Q: The target is the GGDEF domain of Vibrio cholerae O1 diguanylate cyclase VdcA: QQVSLIMLDIDHFKALNDNYGHLFGDQIIRAIAKRLQSLCRDGVTAYRYGGEEFALIAPHKSLRIARQFAESVRRSIEKLTVKDRRSGQSVGSITASFGVVEKIEGDSLESLIGRADGLLYEAKNLGRNRVMPL

The starting antibody Fv, numbered sequentially along each chain, is: VH: QVQLVQSGAEVKKPGASVKVSCKAFGYTFTEHSMHWVRQAPGQGLEWVGWILPLNGNTNYAQKFQGRVTMTRDTSISTAYMELSRLRSDDTAVYYCARLNPNLQAFDIWGQGTMVTVSS VL: DIQMTQSPSSVSASVGDRVTIACRASESVNGLLNWYQQRPGKAPQLLIYAASILQSGVPSRFSGSGSGTDFTLTINSLQPEDFATYYCQQYNKGLATFGGGTKLEIK

Structure prediction before any mutation:
Amino acid sequence: QQVSLIMLDIDHFKALNDNYGHLFGDQIIRAIAKRLQSLCRDGVTAYRYGGEEFALIAPHKSLRIARQFAESVRRSIEKLTVKDRRSGQSVGSITASFGVVEKIEGDSLESLIGRADGLLYEAKNLGRNRVMPL
Amino acid sequence: QVQLVQSGAEVKKPGASVKVSCKAFGYTFTEHSMHWVRQAPGQGLEWVGWILPLNGNTNYAQKFQGRVTMTRDTSISTAYMELSRLRSDDTAVYYCARLNPNLQAFDIWGQGTMVTVSS
Amino acid sequence: DIQMTQSPSSVSASVGDRVTIACRASESVNGLLNWYQQRPGKAPQLLIYAASILQSGVPSRFSGSGSGTDFTLTINSLQPEDFATYYCQQYNKGLATFGGGTKLEIK
Repeated sequence: QQVSLIMLDIDHFKALNDNYGHLFGDQIIRAIAKRLQSLCRDGVTAYRYGGEEFALIAPHKSLRIARQFAESVRRSIEKLTVKDRRSGQSVGSITASFGVVEKIEGDSLESLIGRADGLLYEAKNLGRNRVMPL
Repeated sequence: QVQLVQSGAEVKKPGASVKVSCKAFGYTFTEHSMHWVRQAPGQGLEWVGWILPLNGNTNYAQKFQGRVTMTRDTSISTAYMELSRLRSDDTAVYYCARLNPNLQAFDIWGQGTMVTVSS
Repeated sequence: DIQMTQSPSSVSASVGDRVTIACRASESVNGLLNWYQQRPGKAPQLLIYAASILQSGVPSRFSGSGSGTDFTLTINSLQPEDFATYYCQQYNKGLATFGGGTKLEIK
């Protein structure tokens, strides 16, 4: 049963919270969640996996197709501008890093998530704002 | 064909340094971390650390902090591991290994470089 | 730091036998457990990743299983080329730990 998993993490989220406060960080999370829901189609579903992490489950999608979708999501997030409601200042160029895996026969749920999380870690090490695998 | 080719065997005295090279073929060198693993005679595998060739970032096992330096030359697709202040118990075969990020495993290994430290 | 314990440290077996090797982690490795085969005088080779997925080109007589902290490598119907040392490994976010190894010797 073909399925792909996309894990993503908001780049430099701690710094955004430190510079603009916790409430602004919540605005970013909500903006990204809304954008993910608007982009998900063809059975793809989005979930908040952790504080600044999201997971997209893509049934019936190959690694190649899921990676292409993740890249379109990355570009869409990169174009977001979020207005800080307290200061009125607009903060642009929010970015995210992505790890994409296709389920392989023998994967458990744990190993599928772990492999995606490992690729997400690699995306951050390579400079963030990118999708792994290349 | 994907492969890793390492430099030849070294004989060193205690207190010296050794620098082992690992040349990559058949894949994009800059996009995979390169790990180093050693094996003392008759013993198991011991992880030393990694380098990410794209940006030179490294992470070393605590045991080797302060004695190991990993570098690379992207123009010739070569990674290096230098170990300083050698002791006799540093005698080992030193392997480079590529991380395959899709597998989260070391899928390609070099042939190994024997480093002998003796007085 | 995660510790990886393999057992037995060595095993004697005959061609055609079934052999089982155990690997225990000191804490959960979330299904990311790899197995390597090292023939005498050669570099290790990846055999199994993600606990149970065979690397390309690995014969089906090899299988891996387990979850949490307890993992097993099984070799069904041993062949002469299978006499080697086997290592388990956890790998997570740039940190690797190997088990002590299991030497499989011909009886």

A: All structures and binding effects here are computational predictions, not experimental measurements.

Q: What happens with arginine in place of heavy-chain Leu99 and asparagine in place of light-chain Leu32?

A: The candidate ranks far worse than the starting design, our baseline. Leu99 originally grazes target Glu122, and Leu32 rests against target Gly114 and Arg115. Polar side chains may suit these places poorly, but the new pose is too uncertain to tell.

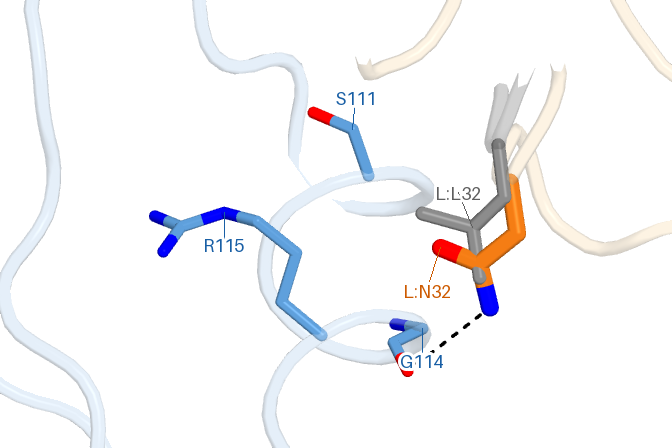
Asparagine (orange) in place of light-chain Leu32 (gray), with target Ser111, Gly114 and Arg115 (blue). The close-ups each come from a single predicted structure, whose polar contacts are dashed; the text goes by what most predictions agree on, which may be fewer bonds.

Q: And histidine in place of heavy-chain Asn102, with arginine in place of light-chain Lys93?

A: Predicted binding is essentially unchanged, so the baseline stays. Histidine keeps the hydrogen bond to target Arg115, which uses the binder's backbone. Arginine, positive like lysine, preserves the contacts with target Tyr121 and the salt bridge to target Asp117, adding another to target Glu53.

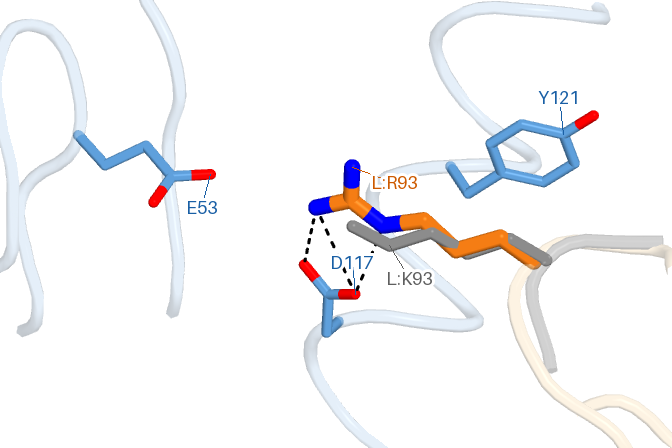
Arginine in place of light-chain Lys93, with target Glu53, Asp117 and Tyr121.

Q: What about tryptophan in place of heavy-chain Glu31 and valine in place of light-chain Lys93?

A: That ranks slightly worse. Tryptophan reaches target Leu126 as well as Leu134. Valine still touches target Tyr121, but the hydrogen bond to it and the salt bridge disappear, perhaps outweighing the added packing.

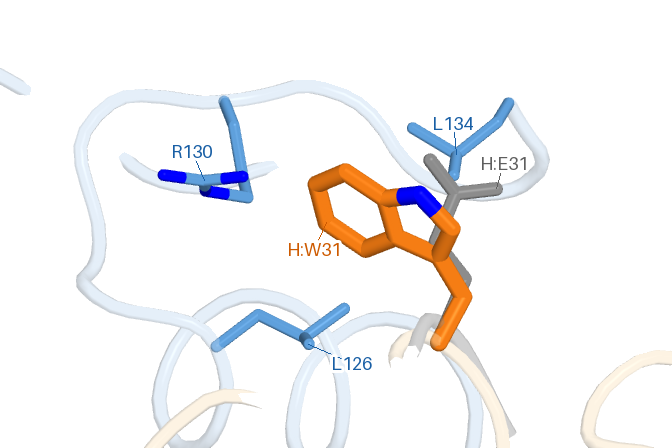
Tryptophan in place of heavy-chain Glu31, with target Leu126, Arg130 and Leu134.

Q: Suppose the light chain has threonine in place of Lys93 and leucine in place of Gly94?

A: Predicted binding is greatly reduced, and no reliable pose emerges. Both original residues lie by target Tyr121, the glycine only just touching. Losing lysine's reach or glycine's flexibility could unsettle this CDR-L3 loop.

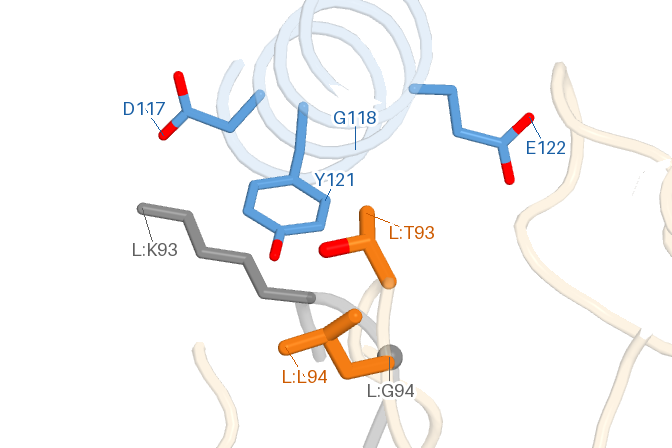
Threonine and leucine in place of light-chain Lys93 and Gly94, with target Asp117 and Tyr121.

Q: How does the heavy chain take tyrosine in place of Leu54 and leucine in place of Gln104?

A: The candidate ranks far worse and cannot be placed reliably. In the baseline, Leu54 meets target Leu126, and Gln104 lies against target Gly118 on a helix. Either replacement could be responsible.

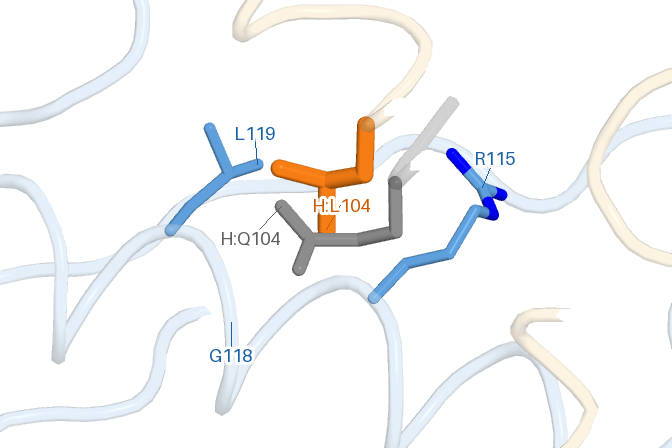
Leucine in place of heavy-chain Gln104, with target Arg115, Gly118 and Leu119.

Q: What of glutamine in place of heavy-chain Asn102 and alanine in place of light-chain Gly31?

A: The ranking hardly moves. Glutamine trades target Pro133 for Leu63 and Val101, and hydrogen-bonds to the backbone of target Val100. Alanine's methyl firms up a marginal contact with target Ser111. These new contacts bring no clear net gain.

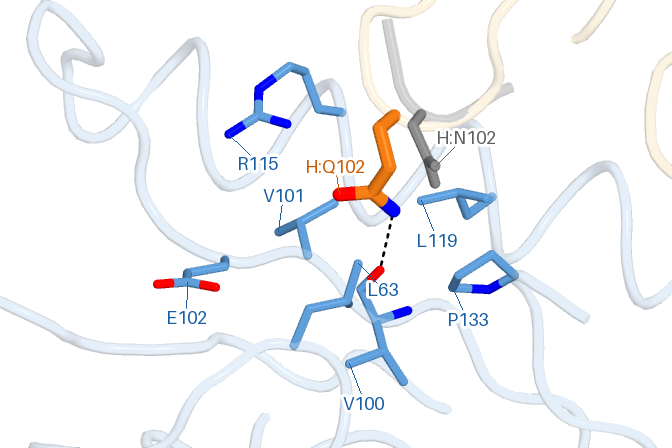
Glutamine in place of heavy-chain Asn102, with target Leu63, Val100, Val101, Arg115 and Pro133.

Q: And isoleucine in place of heavy-chain Leu54, with tyrosine in place of heavy-chain Gln104?

A: Predicted binding falls sharply. A bulky ring may not fit where glutamine approaches target Gly118, although there is no trustworthy pose to confirm that.

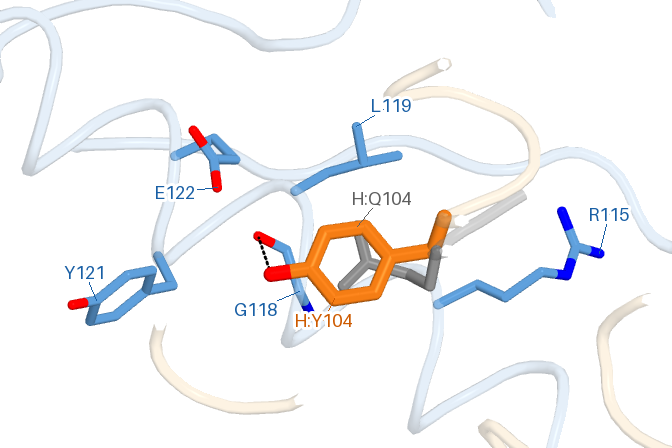
Tyrosine in place of heavy-chain Gln104, with target Arg115, Gly118 and Glu122.

Q: What if the heavy chain has isoleucine in place of Leu54, alanine in place of Asn55 and glutamate in place of Asn102?

A: It ranks about level with the baseline. Isoleucine only brushes target Leu126, alanine loses the hydrogen bond to target Asn125's backbone, and glutamate keeps its predecessor's contacts. Isoleucine being tolerated here suggests that replacing heavy-chain Gln104 caused the previous drop.

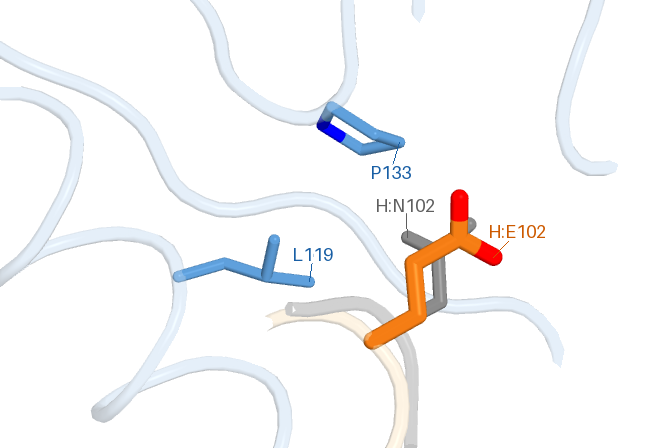
Glutamate in place of heavy-chain Asn102, with target Leu119 and Pro133.

Q: How about tryptophan in place of heavy-chain Leu54 and methionine in place of light-chain Lys93?

A: This ranks far worse, with no dependable pose. Tryptophan may crowd target Leu126, and neutral methionine cannot form a salt bridge with target Asp117, but their effects cannot be separated.

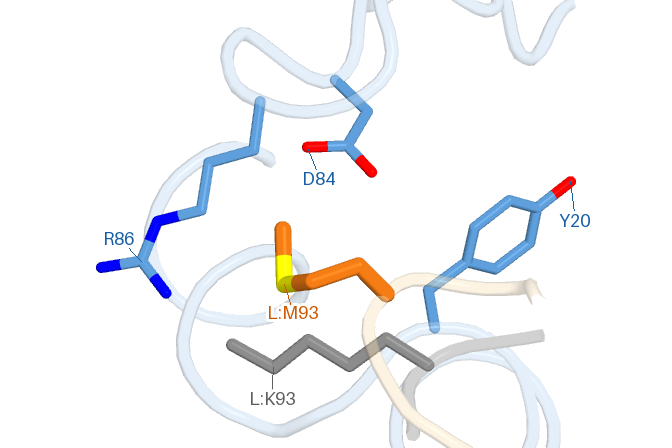
Methionine in place of light-chain Lys93, baseline binder superimposed, with target Tyr20, Asp84 and Arg86.

Q: What comes of aspartate in place of heavy-chain Glu31, alanine in place of light-chain Ser52 and arginine in place of light-chain Leu95?

A: Predicted binding is improved, and all three enter the baseline. Aspartate still touches target Leu134, alanine gives up a hydrogen bond to target Gly106, and position 95 has no stable target contact before or after. Heavy-chain Gln104 gains a hydrogen bond to target Glu122, but the replacements' own contacts do not explain the improvement.

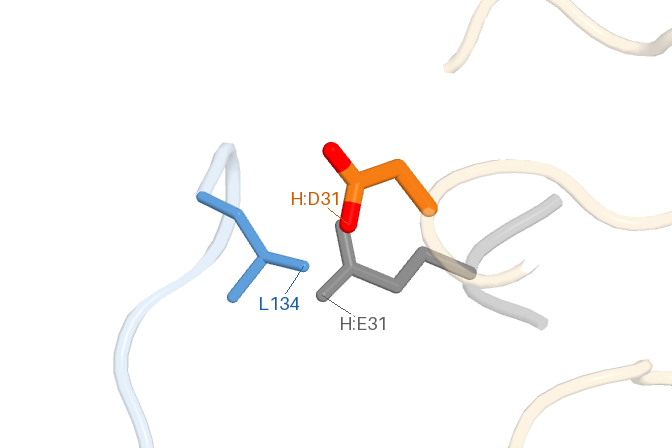
Aspartate in place of heavy-chain Glu31, with target Leu134.

Q: In heavy-chain CDR3, what about leucine in place of Pro101 and aspartate in place of Asn102?

A: That ranks worse. Leucine touches target Glu122, whereas proline covers the hydrophobic target residues Leu119 and Met132. Aspartate gains a salt bridge to target Arg115 but leaves target Pro133. The charge pair may not repay the lost nonpolar packing.

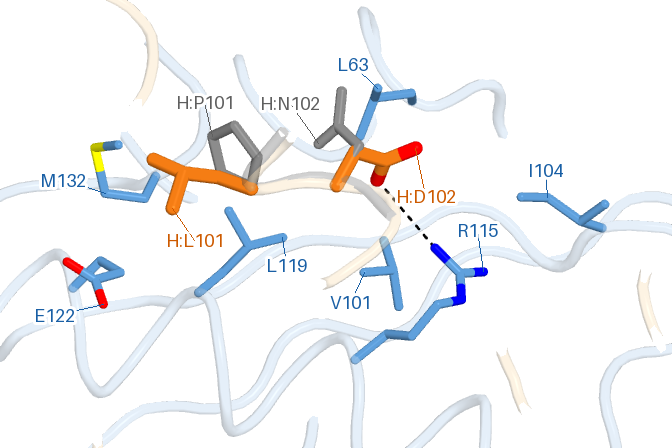
Leucine and aspartate in place of heavy-chain Pro101 and Asn102, with target Arg115, Leu119, Glu122 and Met132.

Q: And valine in place of heavy-chain Pro101, with threonine in place of heavy-chain Asn102?

A: The pair ranks slightly better and joins the baseline. Valine spans target Leu119 and Glu122, while threonine retains target Arg115 and Pro133. Compact side chains may fit well here. The gain comes despite losses elsewhere, including light-chain Lys93's salt bridge and heavy-chain Gln104's hydrogen bond.

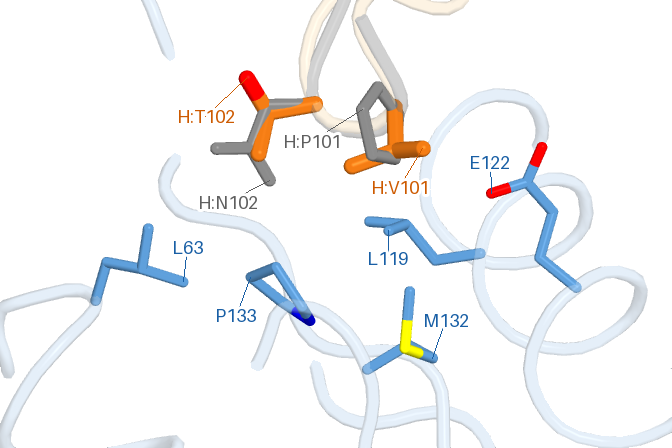
Valine and threonine in place of heavy-chain Pro101 and Asn102, with target Leu119, Glu122 and Pro133.

Q: What follows from proline in place of heavy-chain Val101 and glutamate in place of heavy-chain Leu103?

A: Predicted binding is reduced. Proline only skims the surface that valine covers. Glutamate, like leucine, scarcely reaches target Arg115, so it adds charge without forming a salt bridge.

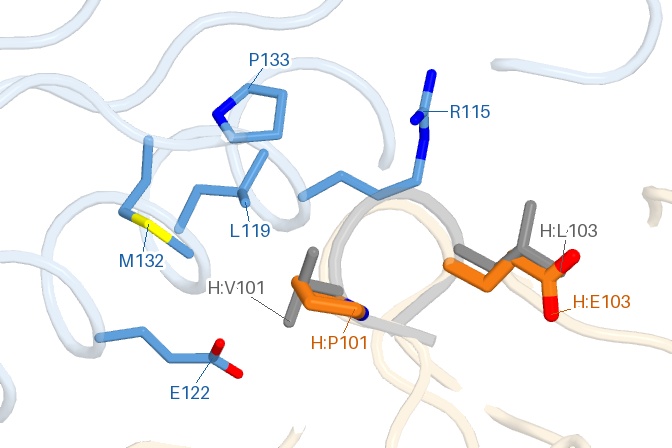
Proline and glutamate in place of heavy-chain Val101 and Leu103, with target Arg115, Leu119 and Glu122.

Q: What if proline in place of heavy-chain Val101 comes with serine in place of heavy-chain Thr102?

A: Predicted binding is about unchanged, and the baseline stands. Proline settles against target Leu119 and Met132; serine keeps the backbone bond to target Arg115 but loses target Pro133. This points to glutamate as the likelier liability in the previous candidate.

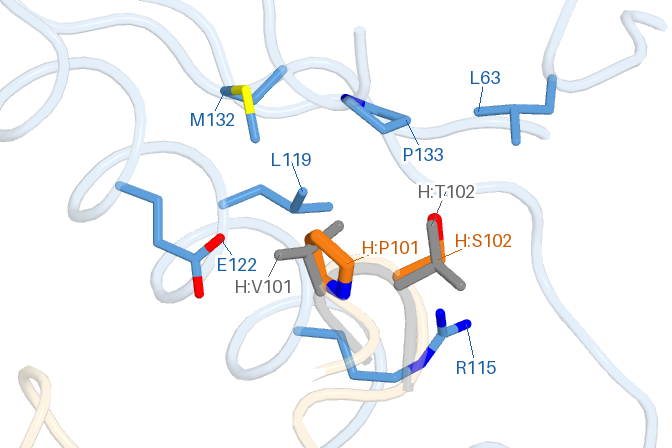
Proline and serine in place of heavy-chain Val101 and Thr102, with target Arg115, Leu119, Met132 and Pro133.

Q: How does the light chain take threonine in place of Leu32 and glutamine in place of Ile53?

A: The candidate ranks far worse, its pose unresolved. In the baseline, Leu32 covers target Gly114 and Arg115, while Ile53 lies along the target loop at Ile104, Gly106 and Asp107. One or both sites probably need hydrophobic packing.

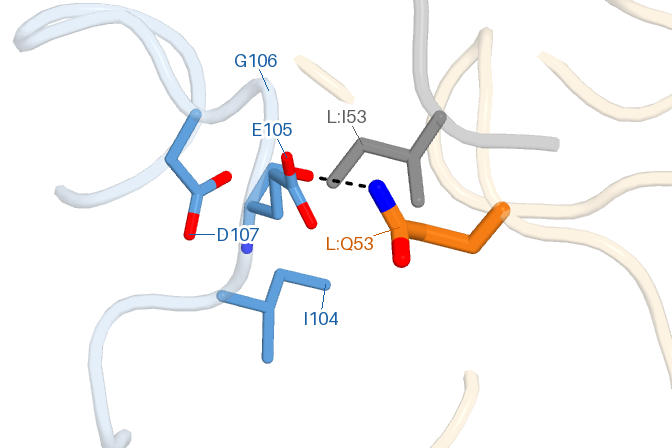
Glutamine in place of light-chain Ile53, with target Ile104, Gly106 and Asp107.

Q: And histidine in place of heavy-chain Leu52, with serine in place of heavy-chain Thr102?

A: Predicted binding is slightly improved, and both are kept. Histidine stays on target Leu126 and exchanges target Asn125 for Glu122, whose acidic side chain may suit a polar ring. Serine again keeps the backbone bond and loses target Pro133. Neither replacement's contribution is isolated.

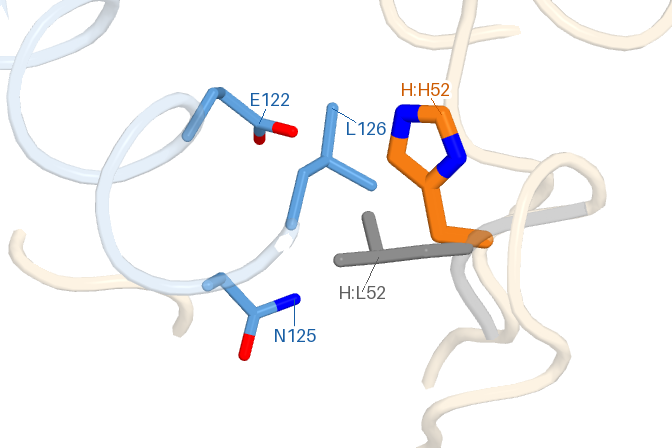
Histidine in place of heavy-chain Leu52, with target Glu122, Asn125 and Leu126.

Q: Which design ranks best overall?

A: The one carrying heavy-chain Asp31, His52, Val101 and Ser102 with light-chain Ala52 and Arg95. It ranks far better than the start and has a confidently predicted interface: VH: QVQLVQSGAEVKKPGASVKVSCKAFGYTFTDHSMHWVRQAPGQGLEWVGWIHPLNGNTNYAQKFQGRVTMTRDTSISTAYMELSRLRSDDTAVYYCARLNVSLQAFDIWGQGTMVTVSS VL: DIQMTQSPSSVSASVGDRVTIACRASESVNGLLNWYQQRPGKAPQLLIYAAAILQSGVPSRFSGSGSGTDFTLTINSLQPEDFATYYCQQYNKGRATFGGGTKLEIK

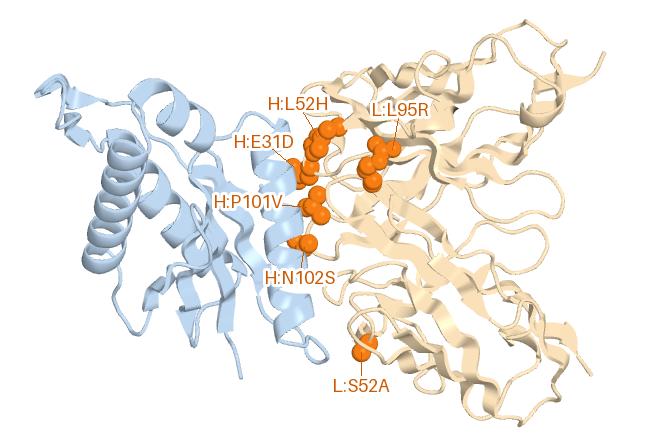
The final complex, target pale blue and binder pale orange, with changed side chains as orange spheres.

Q: What does this target want from a binder?

A: The predictions favor close packing along the target's helical face from Ser111 to Leu126 and on a nearby loop. On the light chain, that means hydrophobic Leu32 against target Gly114 and Arg115, Ile53 and Tyr49 against target Ile104, and a long positive side chain at 93 beside target Tyr121, even without its salt bridge.

On the heavy chain, they favor Gln104 over target Gly118, compact valine or proline at 101 against target Leu119, and His52 and Leu54 on target Leu126. Heavy-chain Trp50 rests on target Asn125, whose backbone bonds to heavy-chain Asn55 and Asn57. Heavy-chain position 102 accepts varied side chains, probably because its backbone holds target Arg115.

They disfavor leucine or tyrosine at heavy-chain 104, glutamate at heavy-chain 103, large aromatics at heavy-chain 54, polar residues at light-chain 32 and 53, and neutral ones at light-chain 93. Each of these warnings is inferred from replacements made in combination.